# Mutational analysis of a minibinder against a cyclophilin-like domain

The binder covered a surface of strands and adjoining loops, rich in aromatic side chains, on a cyclophilin-like domain-containing protein from Eubacteriales. All structures and changes in binding described here were computed, not measured.

Target sequence: MADNQIRVTVGSSSFIVNLEDNETAKALREMLADEDLTISASNYGGFEKVCQLGKTLPRNDNQITTEAGDVMLYSGNQIVFFYGANSWSYTKIGKVEASSIEELENVLSGSETEVILSLK

Starting binder, 83 residues: SEELLEALKKIFEALFEKTGDPKYAKYFLLRLFKRLRAKGVISEEEYEELRSFVYAHQKELAEYVEEKQEEVEEAEEEEEEEQ

Modelled complex:
């Protein structure tokens, strides 16, 4: 897996996220170098799965209209995986690898309440 | 309209008290509109107009409830200091 990538596991499915070149994505990758993160998650709005990080990451929020595959930081402490459009203030973390986007709603919209982030 | 915005501010404040977060208050507000459409209380066209109105004013709604929360917190701090 490339240095700018992380793995996201939801139930029996997984996908790769290509990270932005920014302080937020760097901080996340550093956390994952120490250990994998198993995070509580919930679905909202019919277009996003929200993971409560339990810690804060650096923020540089901008008004963004999301699309499927966008990975955002909300309020400094929530990692959000989008499978649809929403407009709000976010810091971009990365984008789900293009080959996974077609199936992404199926992977993310379910009732799974746990997401695993890893470098491997 | 100004009348619609003022009505939505009141509903939004109640949803913000429930959620603690203006983004999630917005999601609950939109869910309410979806329920009204499903019950036939509003049309598809009315639903889309309300949805668009919320998106156009979401910053003002968020600022309104955050200002209200700050006012409450300041009042509580002043009461504690008077002891």
């Amino acid at each position: 897996m490339a240095d700018n990538q992380i793995r996201v596991t939801v139930g029996s499915s997984s996908f790769i996220v290509n990270l932005e070149d920014n302080e937020t994505a760097k901080a996340l990758r550093e956390m994952l170098a120490d250990e994998d993160l198993t995070i509580s998650a919930s679905n909202y709005g019919g277009f996003e799965k929200v993971c409560q990080l339990g810690k804060t990451l650096p923020r540089n929020d901008n008004q963004i209209t999301t699309e499927a595959g966008d990975v955002m930081l909300y309020s400094g402490n929530q990692i959000v995986f989008f499978y649809g459009a929403n407009s709000w203030s976010y810091t971009k973390i990365g984008k789900v690898e293009a080959s996974s986007i077609e199936e992404l709603e199926n992977v993310l919209s379910g009732s799974e309440t746990e997401v695993i982030l890893s470098l491997k | 309209s100004e009348e619609l915005l003022e009505a939505l501010k009141k509903i939004f404040e109640a949803l913000f008290e429930k959620t603690g977060d203006p983004k999630y208050a917005k999601y609950f507000l939109l869910r309410l509109f979806k329920r009204l459409r499903a019950k036939g209380v509003i049309s598809e066209e009315e639903y889309e107009e309300l949805r668009s109105f919320v998106y156009a004013h979401q910053k003002e709604l968020a600022e309104y409830v955050e200002e209200k929360q700050e006012e409450v917190e300041e009042a509580e701090e002043e009461e504690e200091e008077e002891q």

The binder met this surface mainly through helix 2, assisted by the preceding loop and part of helix 3. Each variant was compared with the template, meaning the best design up to that point. All mutations were in the binder, and target residues are identified as such.

## 1. E71A

E71, in helix 3, had no stable contact with the target. Binding of this variant was expected to be on par with the template's. The alanine made no contact either, which probably explains the indifference, and it was not retained.

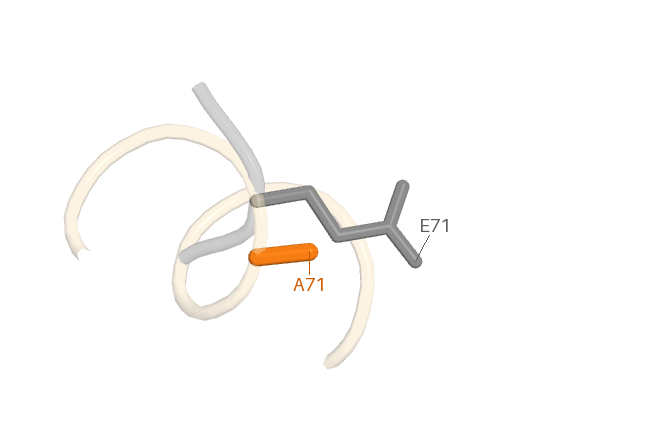
E71A, with the old side chain gray and the new one orange; target residues, blue in other close-ups, are too distant to appear. Throughout, dashed lines are the polar contacts of just the one model drawn; the text counts only contacts that most of the models share.

## 2. K23Y/E71A

E71A was paired with a mutation of K23 in helix 2, which formed a salt bridge with target E48, lay against target Y74, W88 and Y90, and hydrogen-bonded to the last of these. Predicted affinity decreased. The variant could not be placed reliably on the target. Since E71A alone had been neutral, K23Y was the likely cause in this template.

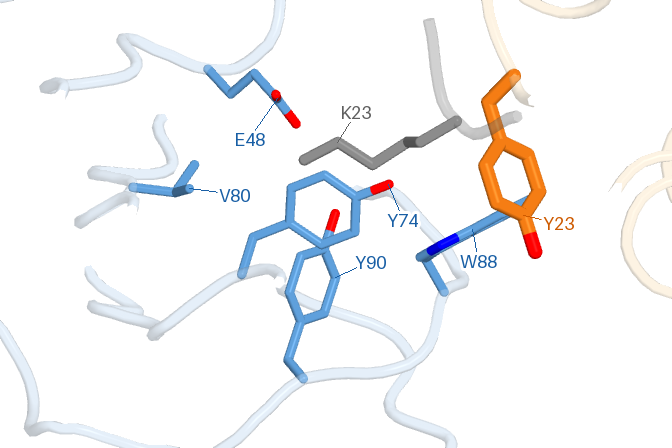
K23Y, superimposed on the earlier pose, with target E48, Y74, W88 and Y90.

## 3. Y24N/Q58T

Y24 in helix 2 rested on target Y44 and Y74 and hydrogen-bonded to target Q78, while Q58 in helix 3 touched target W88 and bonded to the target backbone at S87. The modelled variant probably bound worse. Its position was uncertain. The shorter side chains may have fallen short of their partners, but their effects were not separated.

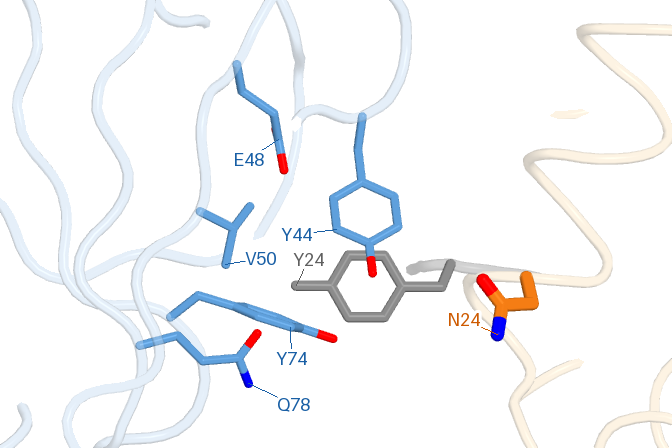
Y24N, overlaid on the earlier pose, with target Y44, Y74 and Q78.

## 4. V72A/E79V

Neither of these helix 3 residues consistently touched the target. According to the prediction, the pair made the binder better at holding it, and the variant became the template. The new residues also stayed clear of the target, and K23 lost its hydrogen bond to target Y90, so the contacts did not explain the gain.

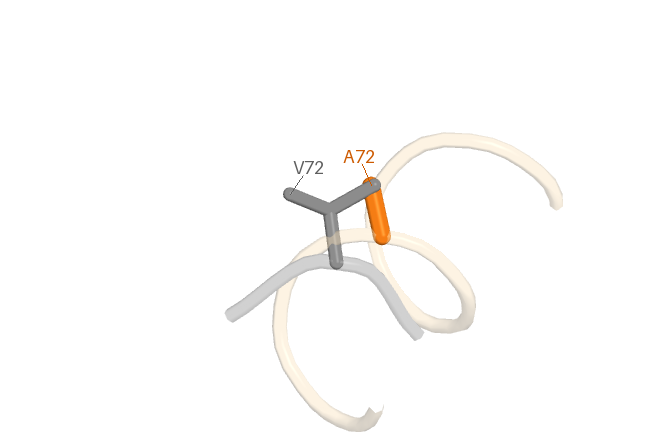
V72A, with no target residue near enough to show.

## 5. A14V/Y27I/R31E

In helix 2, Y27 contacted target Y44, F47, E48 and N86, hydrogen-bonding to the latter two. R31 in the same helix and A14 in helix 1 had no lasting contacts. The computed call was far better binding, and all three mutations were carried forward.

I27 gave up the polar partners but still lay against target Y44 and F47, E31 grazed target G45 and G46, and F28 gained contact with target Y44. A compact hydrophobic residue may have let the helix settle onto the aromatic patch, although no single mutation could be credited from this variant.

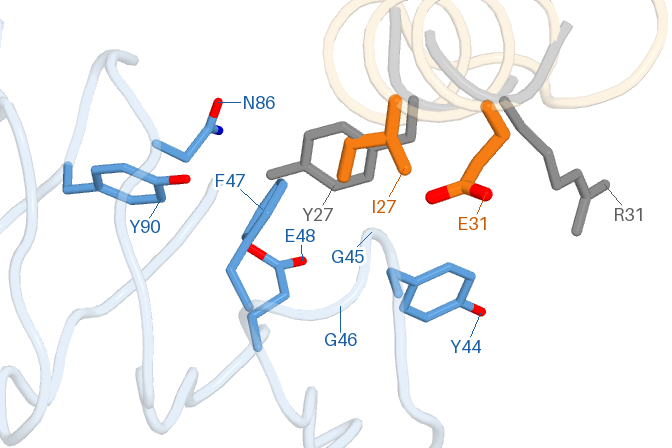
Y27I and R31E with target Y44, G45, G46, F47, E48 and N86.

## 6. D21T/Y24E

Loop residue D21 touched and hydrogen-bonded to target Y74, and Y24 contacted target Y44 and Q78. With these mutations, engagement was predicted to be severely impaired. No dependable complex emerged. Losing the ring at 24, or the carboxylate that accepted a hydrogen bond at 21, could have been responsible.

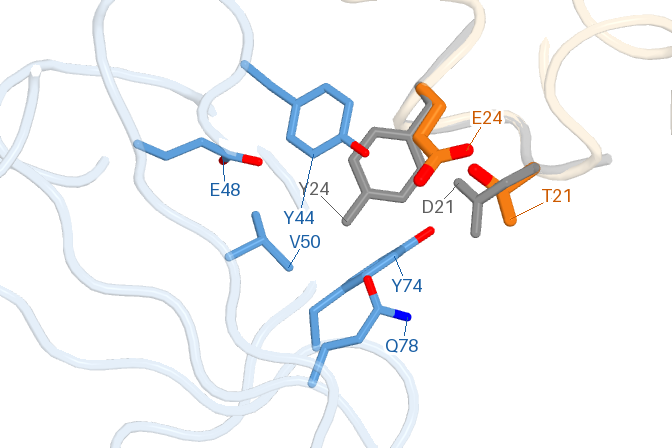
Y24E and D21T, placed on the earlier pose, with target Y44, E48, Y74 and Q78.

## 7. D21E/K34V

D21 bonded to target Y74, and K34 in helix 2 to the target backbone at G45. Binding was expected to be far weaker than the template's. The new contacts could not be assigned. Glutamate keeps the charge but may have been too long, and a valine side chain cannot donate a hydrogen bond.

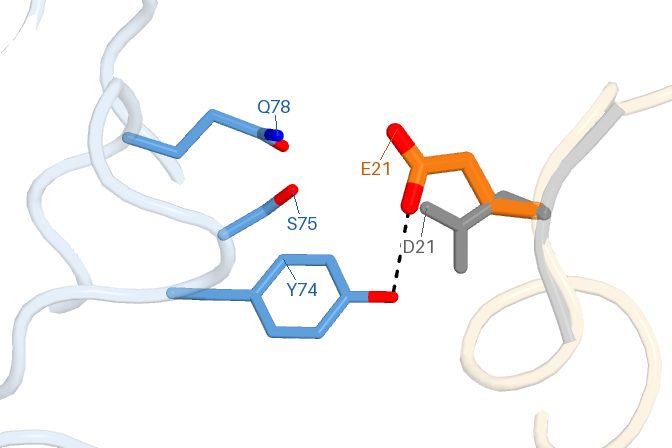
D21E with target Y74, S75 and Q78.

## 8. F28V/E31D

F28 in helix 2 leaned on target Y44, and E31 brushed target G45 and G46. Computed affinity fell sharply, and the binding geometry was unresolved. Both mutations preserved general chemical character while shortening the side chain, suggesting that reach mattered at one or both positions.

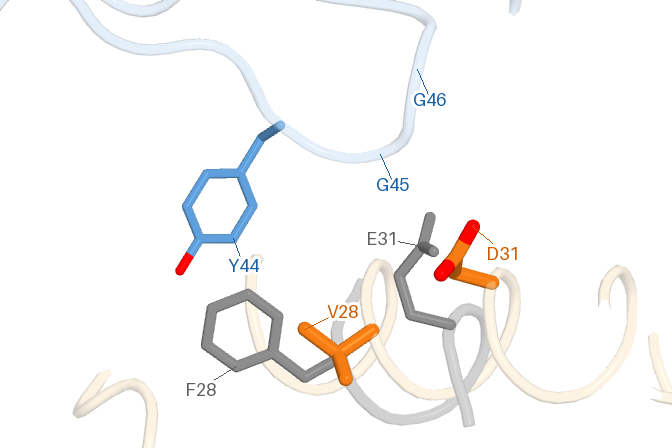
F28V and E31D with target Y44, G45 and G46.

## 9. D21A/K23A/F28K

D21 contacted target Y74, K23 paired with target E48 among aromatic rings, and F28 met target Y44. In the model, this variant probably bound far worse. It had no well-defined placement, plausibly because a hydrogen bond, a salt bridge and an aromatic contact were removed together.

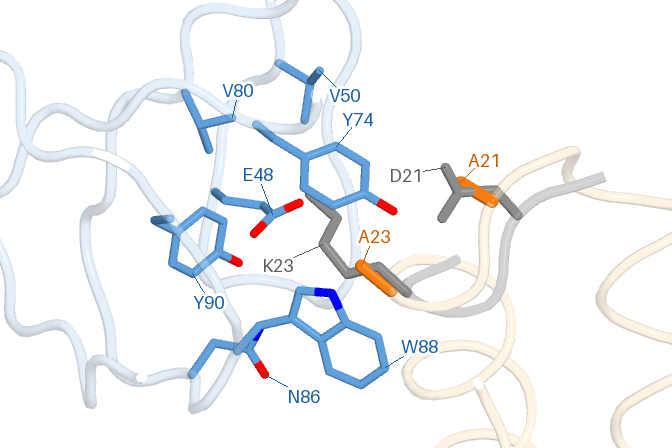
K23A and D21A with target E48, Y74, W88 and Y90.

## 10. P22I

P22, at the start of helix 2, sat against target W88. The prediction indicated that P22I made the binder much worse at holding the target, and no convincing arrangement was found. Proline fits well against aromatic faces and suits the first turn of a helix, so the branched isoleucine may have disturbed either role.

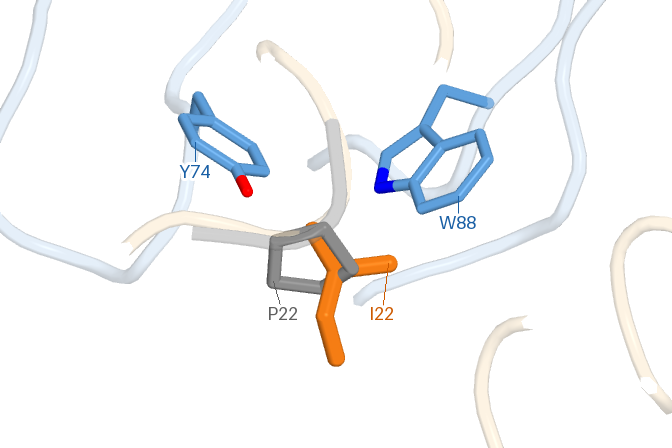
P22I with target Y74 and W88.

## 11. E31R

This mutation restored the starting arginine where E31 lightly touched target G45 and G46. The computed verdict was far worse binding, with no reliable docking. Position 31 therefore mattered by itself in this template, more than its slight contact explained. Charge may have contributed, although arginine had allowed a defined interface in the earlier designs containing Y27.

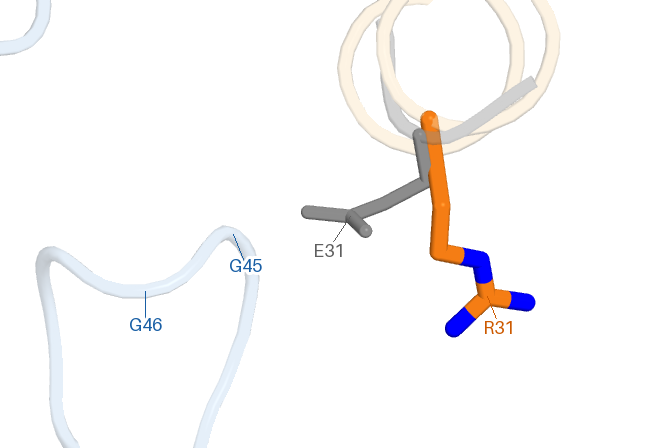
E31R with target G45 and G46.

## 12. E71A/A75G

Both helix 3 residues lacked persistent target contacts. Engagement was predicted to be preserved, and the template stayed as it was. The replacements also made no contacts, and glycine's tendency to loosen helices apparently mattered little here.

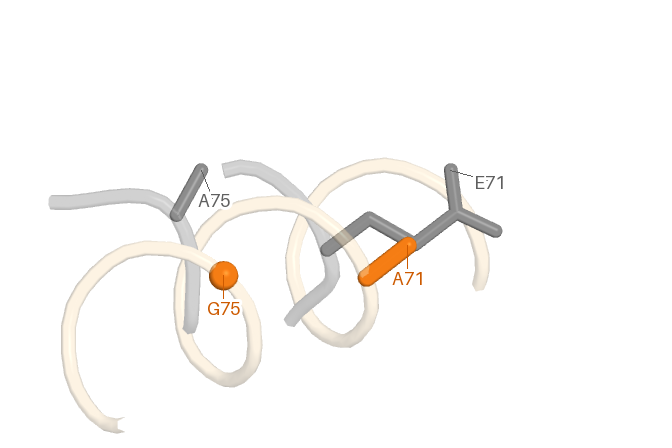
E71A and A75G, with no target residue within drawing range.

## 13. K23Y

K23 formed its salt bridge with target E48 amid target Y74, W88 and Y90. Binding was expected to be stronger than the template's, and the mutation was adopted.

Y23 contacted all four residues and hydrogen-bonded to target E48 and Y90, while Y55 in helix 3 gained contact with target N86. The ring probably suited the aromatic surroundings, with the hydroxyl giving target E48 a replacement partner. The contrast with variant 2 suggested that this benefit depended on mutations acquired since then.

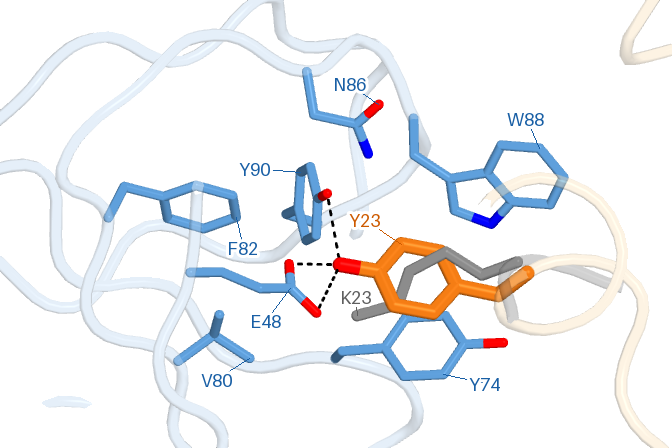
K23Y with target E48, Y74, N86, W88 and Y90.

## 14. K26R/E31K

K26 in helix 2 lay along target W88 and hydrogen-bonded to target N86 and the target backbone at S87, while E31 skimmed target G45 and G46. Predicted affinity dropped steeply, leaving the interface undefined. A positive residue at 31 was a plausible cause given variant 11, but K26R was not tested alone.

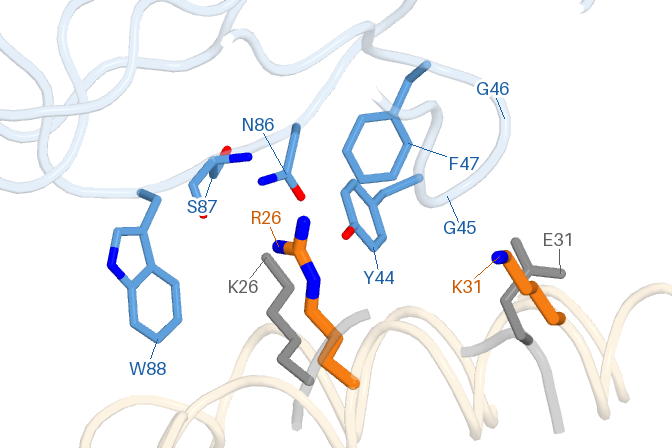
K26R and E31K, mapped onto the earlier pose, with target G45, G46, N86, S87 and W88.

## 15. E70A

E70 in helix 3 had no regular partner on the target. The modelled variant probably bound about equally and was not kept. A70 likewise made no contact, consistent with a position outside the interface.

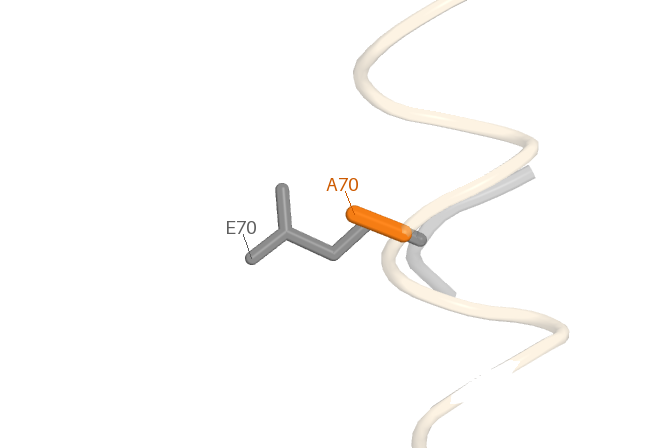
E70A, too far from the target for any of its residues to be drawn.

## 16. Y23F/E31D

Y23 hydrogen-bonded to target E48 and Y90 within the aromatic cluster, and E31 just reached target G45 and G46. By the prediction, this pair left the binder far less able to hold the target, with no trustworthy placement. Loss of the hydroxyl may have contributed, but E31D had also appeared in variant 8, and neither mutation was isolated.

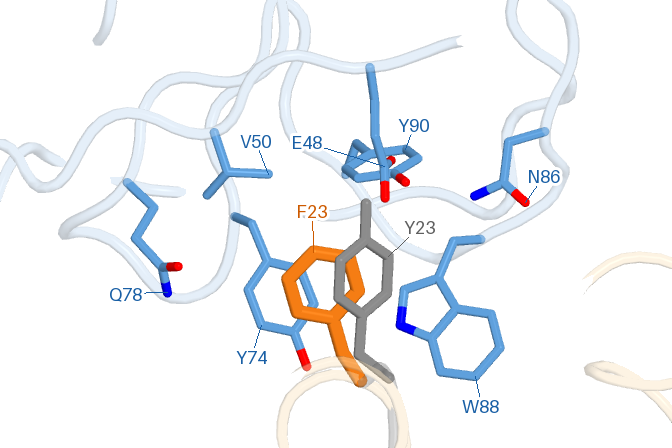
Y23F with target E48, Y74, W88 and Y90.

## What the predictions favored

The best design was variant 13, carrying A14V/K23Y/Y27I/R31E/V72A/E79V. Its interface was modelled with confidence, and it was predicted to bind far better than the starting design.

Final sequence: SEELLEALKKIFEVLFEKTGDPYYAKIFLLELFKRLRAKGVISEEEYEELRSFVYAHQKELAEYVEEKQEEAEEAEEEVEEEQ

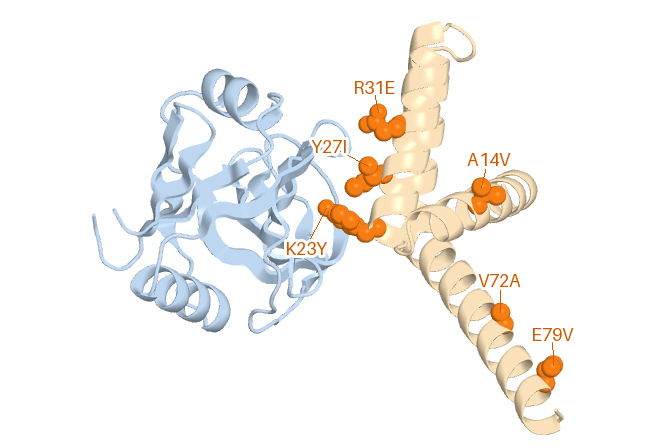
The final complex, with the target pale blue, the binder pale orange and side chains that differ from the start as orange spheres.

The predictions favored a helix presenting rings and hydrophobic side chains to two aromatic patches. At one, P22 met target W88, and Y23 combined aromatic packing with hydrogen bonds to target E48 and Y90, though it surpassed lysine only in the later template. At the other, Y24, I27 and F28 covered target Y44, with I27 also reaching target F47.

Hydrogen-bonding side chains surrounded this core: D21 to target Y74, Y24 to target Q78, K26 and Y55 to target N86, and K26, K34 and Q58 to the target backbone. Glutamate was favored at 31, beside the target's glycine loop.

The predictions argued most directly against isoleucine at 22 and, in the later template, arginine at 31. Combined mutations also cautioned against replacing D21 or shortening residues 24, 28 and 31. Alanine at 70 or 71, away from the interface, offered no predicted advantage.